# Antibody replacements against a MoaD/ThiS family protein

The binder, an antibody Fv, covers a surface of strands, loops and a short stretch of helix on a MoaD/ThiS family protein from Alphaproteobacteria. All structures and binding outcomes here are computed predictions, with nothing measured in an assay.

Target sequence: MLHIRYFASLRDQMGRTEESLETTASTPKALIAELQARDRQAELLGEPFVRIIINDEIAELESPLSPGDTVAFCPPFSGG

Starting design: VH: EVQLQQSGAELVRPGALVKLSCKASGFTDTDYEIHWVKQRPEQGLELIGWIMMGEGYGIYDPKFQDKASITADTSSNTAYLQLSSLTSEDTAVYYCARPLSISFFYWGQGTTLTVSS VL: DIKMTQSPSSMSASLGESVTITCKASRDIGDGLSWYQQKPWKSPKTLIYYADKLEDGVPSRFSGSGSGQDYSLTISSLESDDTATYYCLQTYGSYYTFGSGTKLELK

Backbone model:
């Protein structure tokens, strides 16, 4: 079980602020791929400059995930 | 006028705790970020972490997870940086900044913290 | 984590000359690079954003160039007011990092 949060404009673009997912994904890269396979809107999560947070720490695509973690996605600083 | 106003200089002893503030004004949106950056003499600039003002909880560079606590008071548009267990390595100028685009930041004036026995 | 290698660490130049400062990223950062000027006891000031876009109010003698991993700041027609430390900043991905800085002095 992972907890997923969407910050700022990603809330509107994903149509939700959060969700929970039963998954075997062990990295944000794998998690994004799984989300994209089931939801076209999740293509945005793979775009450049999207920021990844695990719990309260800045993270990367290859950072390790553990059961119960919260993965948050934050959009680029601006749409410019 | 867009402004980030930081609290005044601090002189503290090792082992103490300090809370620095950064008040934002002149911004019309409620979903903005305040970033905290440390600059030691003869050393560069380091990201400490940031807070999304609308969400209200801090996000940290792992190097600062056990040193820093970032909070906000949305009613006063103020972000806070709390530093604990202070040592001489914490002597620095601390900036708050608001990113407006991928590469453009408004900067506060900086707060000098001196940790001295 | 994306490392920024900025060079040189310091330089001296004469009024009216041109200088170039470089930053190299450890991976492609998609033009997510900016350049800042910082004078003693002052906060950083934006010069260039998105690698080559000049901030309003910054003289056109400042210019940015580069792409991918390799970026440069060029300051032409140097003036005494250009004495400062210059930093690059990358904001690609979740981490962002500053270059180590280049101290420029006018002789």
């Amino acid at each position: 079980m992972l907890h997923i949060r969407y910050f700022a404009s990603l809330r509107d673009q994903m149509g939700r602020t959060e969700e929970s997912l039963e998954t075997t994904a062990s990295t944000p890269k794998a998690l994004i791929a799984e989300l994209q396979a089931r939801d076209r809107q999740a293509e945005l999560l793979g775009e450049p400059f999207v920021r990844i947070i695990i719990n309260d720490e800045i993270a990367e695509l290859e950072s390790p995930l553990s059961p119960g973690d919260t993965v948050a996605f934050c959009p680029p600083f601006s749409g410019g | 006028e867009v402004q980030l106003q930081q609290s005044g200089a601090e002189l503290v002893r090792p082992g103490a705790l300090v809370k620095l503030s950064c008040k934002a004004s002149g911004f019309t949106d409620t979903d903005y970020e305040i970033h905290w950056v440390k600059q030691r003499p003869e050393q560069g600039l380091e990201l400490i972490g940031w807070i999304m003002m609308g969400e209200g909880y801090g996000i940290y560079d792992p190097k600062f997870q056990d040193k820093a606590s970032i909070t906000a008071d949305t009613s006063s548009n103020t972000a806070y940086l709390q530093l604990s267990s202070l040592t001489s390595e914490d002597t620095a100028v601390y900036y708050c900044a608001r990113p407006l685009s991928i590469s453009f930041f408004y900067w506060g004036q900086g707060t000098t913290l001196t940790v001295s026995s | 984590d994306i490392k920024m290698t900025q060079s040189p660490s310091s330089m001296s130049a004469s009024l009216g000359e041109s200088v170039t400062i470089t930053c190299k990223a450890s991976r492609d950062i998609g033009d997510g690079l900016s350049w800042y000027q910082q004078k003693p006891w002052k906060s950083p000031k934006t010069l260039i954003y998105y690698a080559d876009k000049l901030e309003d109010g910054v003289p056109s003698r400042f210019s940015g160039s580069g792409s991918g991993q390799d970026y440069s700041l060029t300051i032409s027609s140097l003036e005494s007011d250009d004495t400062a430390t210059y930093y690059c900043l990358q904001t690609y991905g979740s981490y962002y990092t500053f270059g180590s800085g280049t101290k420029l002095e006018l002789k």

H: and L: mark the binder's heavy and light chains, and unprefixed residues are the target's. Numbering is sequential along each chain, not by an antibody scheme.

## Step 1: CDR-H2 and CDR-L1

Problem: Would E to Q at position H:55, with G to K at position L:30, strengthen the binder's grip?

Solution: No, the predicted grip is far weaker. H:E55 forms salt bridges with R5 and R11 and rests against F7, while L:G30 grazes F49. The variant has no reliable pose. Losing the negative charge is a plausible cause, but neither replacement is tested alone.

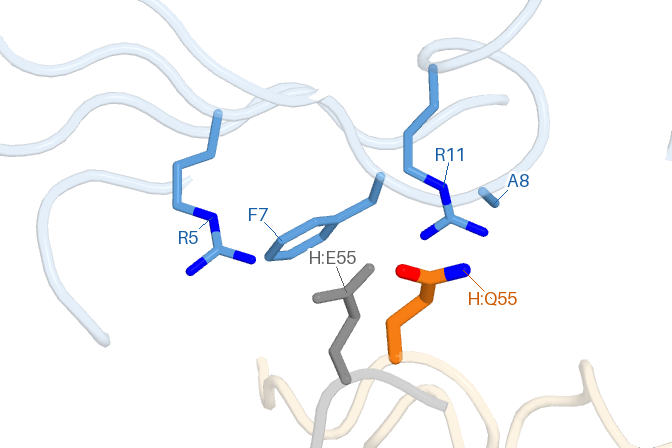
E to Q at H:55, overlaid on the earlier pose near R5, F7, A8 and R11, with the old side chain gray, the new orange and the target blue. Dashes in these pictures mark polar contacts in a single prediction; the description keeps to bonds found in a majority of the models.

## Step 2: CDR-L3

Problem: Is Y to R at position L:95 likely to strengthen binding?

Solution: Yes, binding is predicted to improve, making this the best design so far. Tyrosine lies against I58, A59 and E60 and hydrogen-bonds to the I58 backbone. Arginine still contacts I58, and both it and L:S94 gain backbone hydrogen bonds to E60, while L:D1 loses its own. Positive charge may suit this acidic loop, although no salt bridge appears.

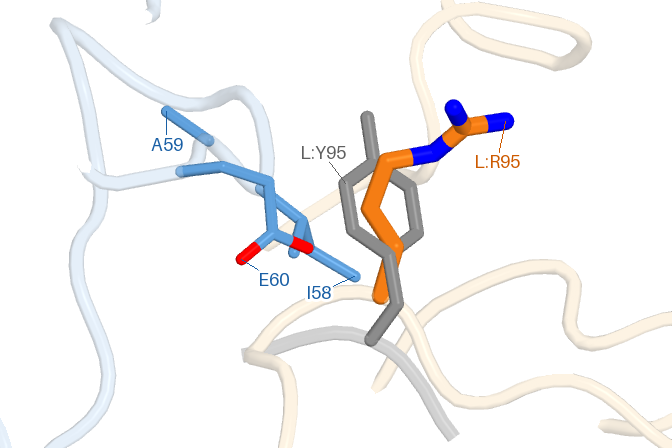
Y to R at L:95, with I58, A59 and E60.

## Step 3: CDR-L3

Problem: Would skipping the combination of T to L at position L:91, G to R at position L:93 and R to F at position L:95 mean missing a better binder?

Solution: No, predicted binding declines. L:L91 only brushes F49, L:R93 reaches L61, and L:F95 covers I58, A59 and E60. L:R27 gains a salt bridge with E60, but positions L:94 and L:95 lose their hydrogen bonds to it, which may matter more.

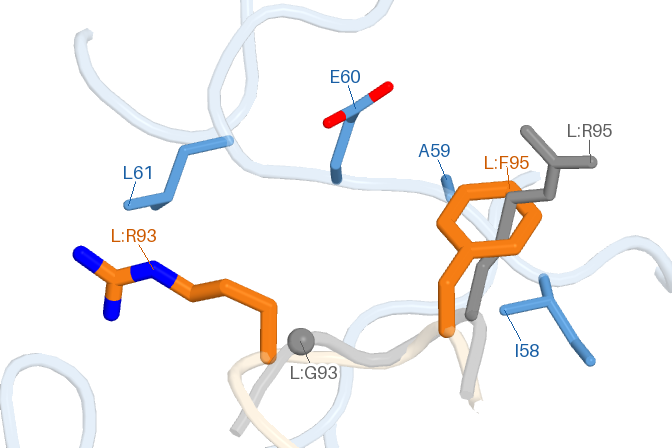
G to R at L:93 and R to F at L:95, with I58, A59, E60 and L61.

## Step 4: CDR-H2

Problem: Would E to R at position H:55 count as affinity maturation?

Solution: No, predicted affinity erodes sharply. A salt bridge with R11 gives way to neighboring positive charges, which probably repel. H:Y60 also loses its packing on D56, and H:Q65 its hydrogen bond there.

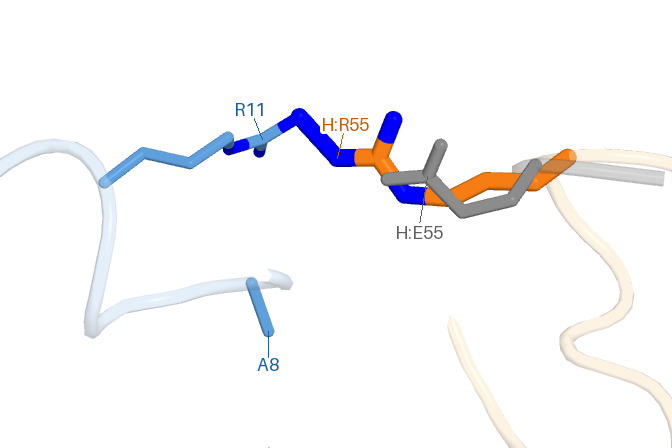
E to R at H:55, with A8 and R11.

## Step 5: CDR-H2 and CDR-H3

Problem: Do I to L at position H:59, L to H at position H:100 and F to E at position H:104 together strengthen, weaken or preserve binding?

Solution: They weaken it, by this estimate. Position H:59 extends its contact from I53 to F7 and D56, but H:W50 leaves I53. Position H:100 loses its backbone hydrogen bond with G79, and H:104 has no stable contact either way. The blame cannot be divided.

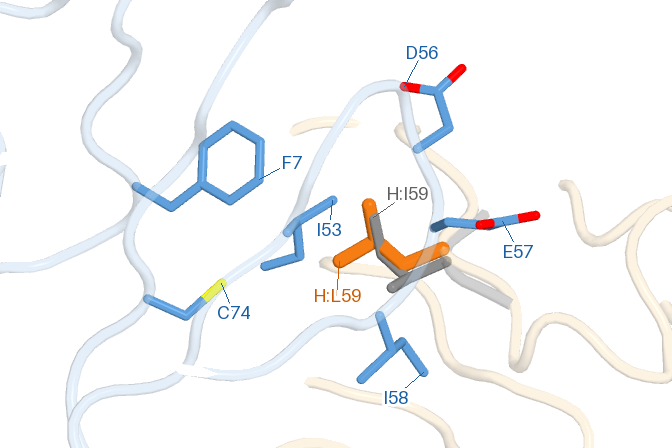
I to L at H:59, with F7, I53, D56, E57, I58 and C74.

## Step 6: CDR-L3

Problem: Would Y to D at position L:96 tighten the grip?

Solution: No, predicted binding stays roughly level, so tyrosine remains. It hydrogen-bonds to R51 and leans on R51 and F77, whereas aspartate makes no lasting contact. These contacts appear dispensable.

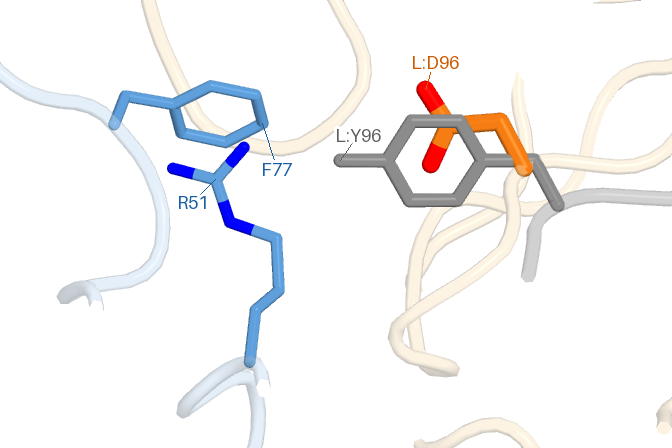
Y to D at L:96, with R51 and F77.

## Step 7: CDR-H2

Problem: Is E to D at position H:55 likely to strengthen binding?

Solution: Yes, it is predicted to, and it joins the best design so far. Glutamate here pairs with R11 alone, while aspartate bridges R5 and R11 and sits against F7. The shorter side chain seems to place the same charge better.

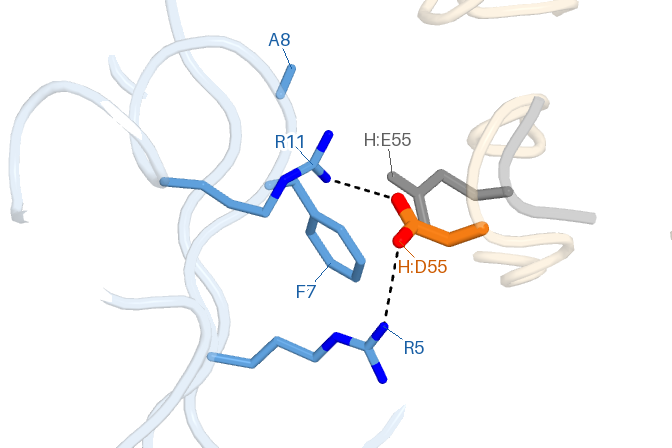
E to D at H:55, with R5, F7, A8 and R11.

## Step 8: CDR-L3

Problem: Would leaving out T to V at position L:91 mean missing a better binder?

Solution: No, predicted binding falls steeply. Valine swaps a hydroxyl for a methyl group, and both residues contact F77. Elsewhere, H:D31 loses contact with A8, H:L47 with I58 and H:W50 with C74. The local contacts do not explain so large a drop.

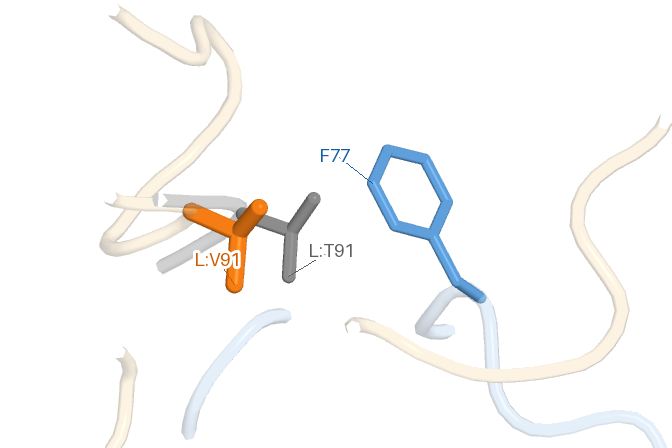
T to V at L:91, with F77.

## Step 9: CDR-H3 and CDR-L3

Problem: Would P to G at position H:99, with T to S at position L:91, mature affinity?

Solution: No, predicted affinity erodes. Both original residues press on F77, and their smaller successors scarcely reach the target. H:E33 and H:F104 gain contact with F77 as H:F105 loses it, apparently without making up the difference.

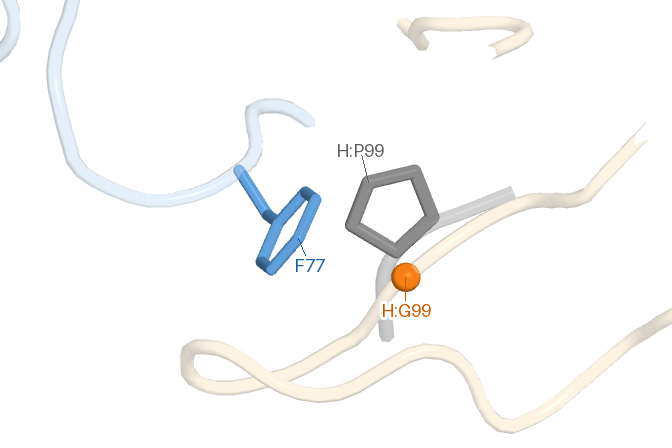
P to G at H:99, with F77.

## Step 10: CDR-H3

Problem: Does S to D at position H:101 strengthen, weaken or preserve binding?

Solution: It preserves binding, by this estimate, and is not kept. Serine skims F77, S78 and G79, and aspartate only F77. New hydrogen bonds from H:D31 to G79 and H:E33 to S78 may offset lost packing on F77, I58 and C74.

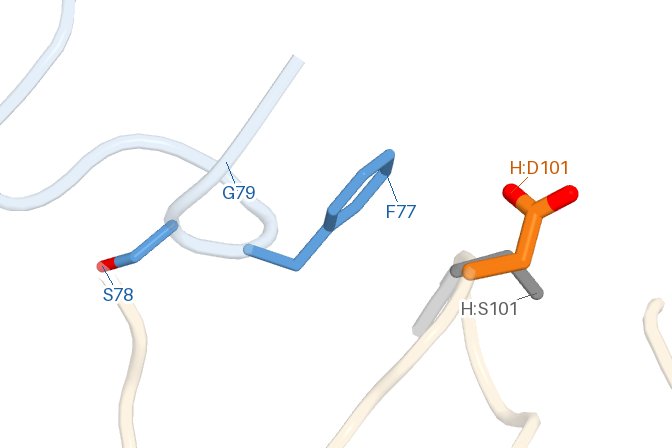
S to D at H:101, with F77, S78 and G79.

## Step 11: CDR-L3

Problem: Would R to Y at position L:95 strengthen the grip?

Solution: No, the modelled grip weakens greatly. Tyrosine regains its hydrogen bond to the I58 backbone and lies against I58 and E60, but the backbone bond to E60 passes to L:D1. As in step 2, this acidic loop seems to prefer arginine to an aromatic ring.

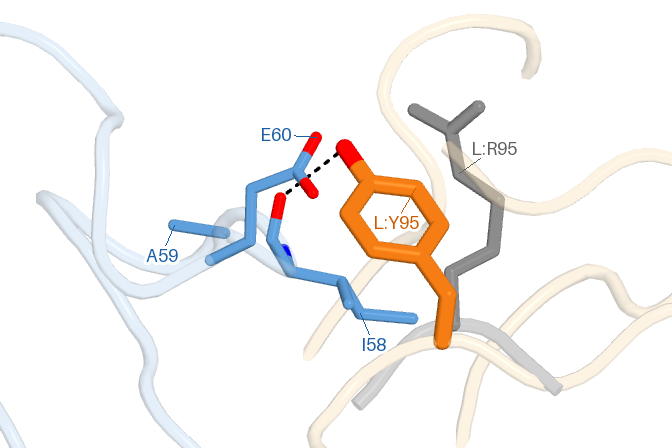
R to Y at L:95, with I58, A59 and E60.

## Step 12: CDR-H3

Problem: Is P to T at position H:99 likely to strengthen binding?

Solution: No, it is predicted to weaken it. Proline rests on F77, while threonine hardly meets it, and H:H35 and H:F105 lose it too. New hydrogen bonds to S78 and G79 evidently do not compensate. Together with step 9, this suggests that proline's rigid ring helps seat F77.

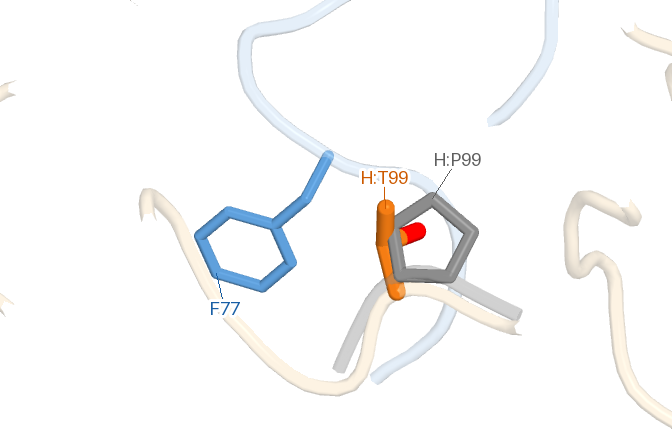
P to T at H:99, with F77.

## Step 13: CDR-H3

Problem: Would passing over F to M at position H:105 mean missing a better binder?

Solution: No, it is expected to bind about the same, so phenylalanine stays. The ring contacts F77, whereas methionine has no persistent target contact. Other residues around F77 may be enough.

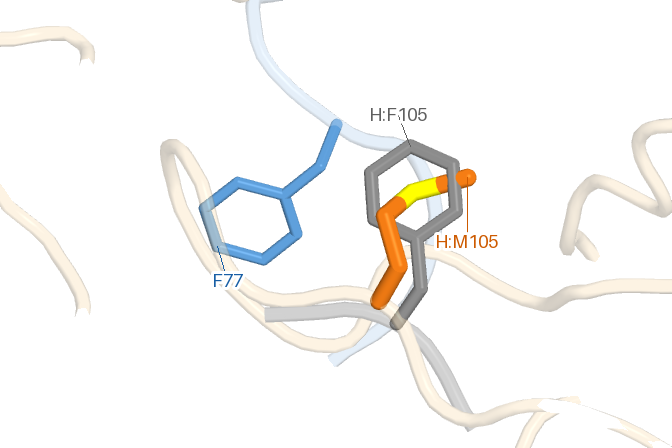
F to M at H:105, with F77.

## Step 14: CDR-H2 and CDR-L1

Problem: Would G to L at position H:54, with G to S at position L:30, count as affinity maturation?

Solution: Yes, predicted affinity rises, and the pair enters the best design so far. Position H:54 goes from no stable contact to brushing R11, while L:30 grazes F49 as before. H:D29, H:D31 and H:E33 gain hydrogen bonds to G80, G79 and S78, respectively, though some packing on F77 and I58 goes. Replacing flexible glycines may steady the loops, but neither replacement can be credited alone.

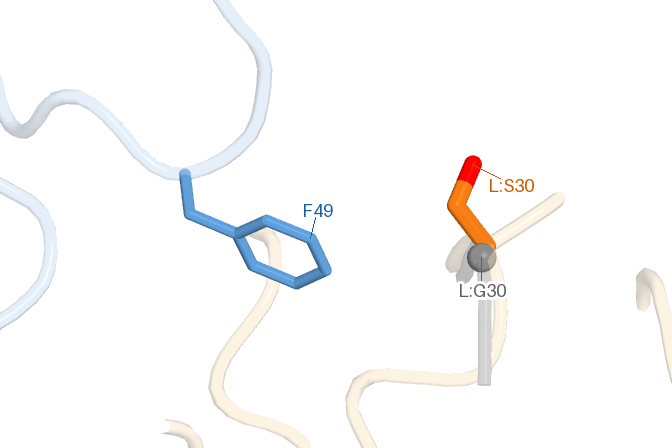
G to S at L:30, with F49.

## Step 15: CDR-H2, CDR-H3 and CDR-L3

Problem: Do G to E at position H:56, F to L at position H:104 and T to V at position L:91 together strengthen, weaken or preserve binding?

Solution: They strengthen it, by this estimate, and all carry forward. Position H:56 still has no lasting contact, but H:L104 and L:V91 now meet F77, and H:H35 returns to it. Better nonpolar enclosure may outweigh the loss of step 14's new hydrogen bonds and H:D31's approach to the like-charged D12. Valine alone fares badly in step 8, so its effect may depend on its surroundings.

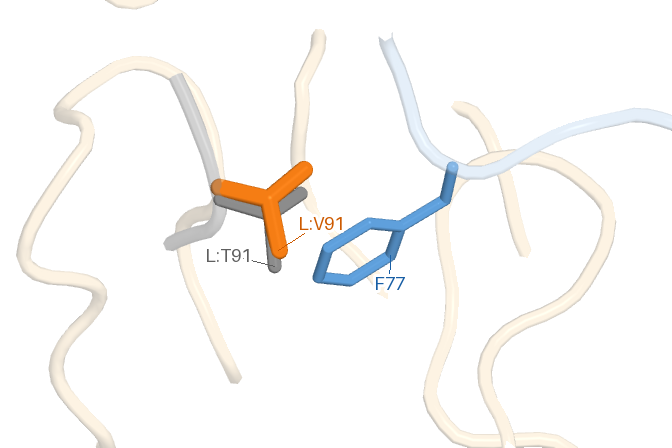
T to V at L:91, with F77.

## Step 16: CDR-H2 and CDR-L3

Problem: Would L to P at position H:54, Y to W at position H:57 and S to G at position L:94 together strengthen the grip?

Solution: No, the predicted grip weakens. Proline loses leucine's faint contact with R11. Tryptophan keeps R5 and F7, adds T70, and hydrogen-bonds to D56 instead of the N55 backbone. Glycine gives up serine's hydrogen bonds to I52, A59 and E60, a plausible cost that is not tested separately.

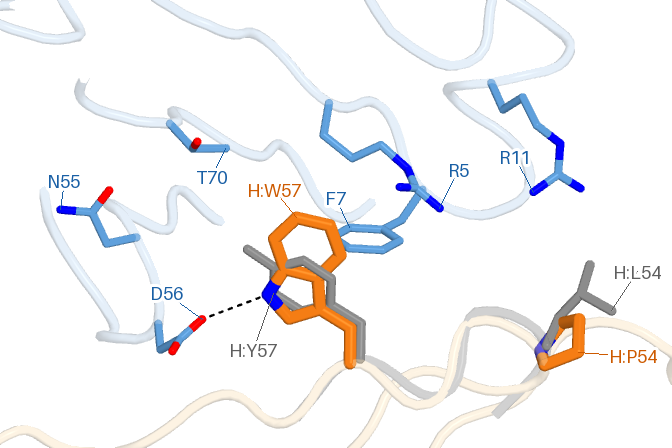
Y to W at H:57 and L to P at H:54, with R5, F7, R11, N55, D56 and T70.

## Step 17: CDR-H2 and CDR-L1

Problem: Is D to N at position H:55, with S to F at position L:30, likely to strengthen binding?

Solution: No, predicted binding is far weaker. Asparagine stays against F7 but loses the salt bridges with R5 and R11, while phenylalanine, like serine, only skims F49. Lost charge is the likelier cause, given steps 1 and 4.

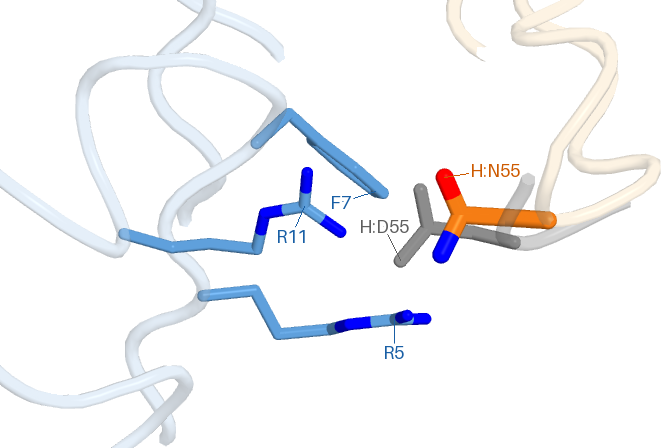
D to N at H:55, with R5, F7 and R11.

## The best design

The step 15 design is best overall, with a confidently modelled interface and far better predicted binding than the start. It carries H:L54, H:D55, H:E56, H:L104, L:S30, L:V91 and L:R95.

Final design: VH: EVQLQQSGAELVRPGALVKLSCKASGFTDTDYEIHWVKQRPEQGLELIGWIMMLDEYGIYDPKFQDKASITADTSSNTAYLQLSSLTSEDTAVYYCARPLSISLFYWGQGTTLTVSS VL: DIKMTQSPSSMSASLGESVTITCKASRDISDGLSWYQQKPWKSPKTLIYYADKLEDGVPSRFSGSGSGQDYSLTISSLESDDTATYYCLQVYGSRYTFGSGTKLELK

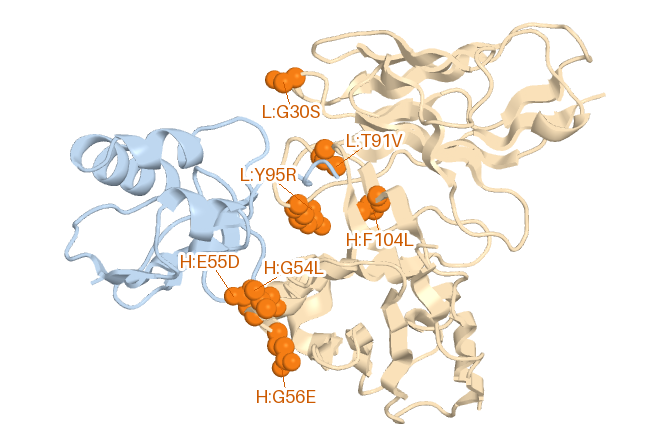
The final complex, with the target pale blue, the binder pale orange and changed side chains as orange spheres.

## What this target wants

The predictions favor a short acidic side chain at H:55, facing R5 and R11, and arginine at L:95 beside the loop holding E60. They favor nonpolar company for F77, with proline at H:99 and, in combination with other replacements, H:L104 and L:V91. The best model also retains the H:E33 salt bridge with R51, the L:S94 hydrogen bonds, and H:W50 against I58 and C74. Positions L:96, H:101 and H:105 tolerate the replacements tried.

The predictions argue against positive or neutral residues at H:55, aromatic rings at L:95, giving up proline at H:99, and introducing valine at L:91 on its own.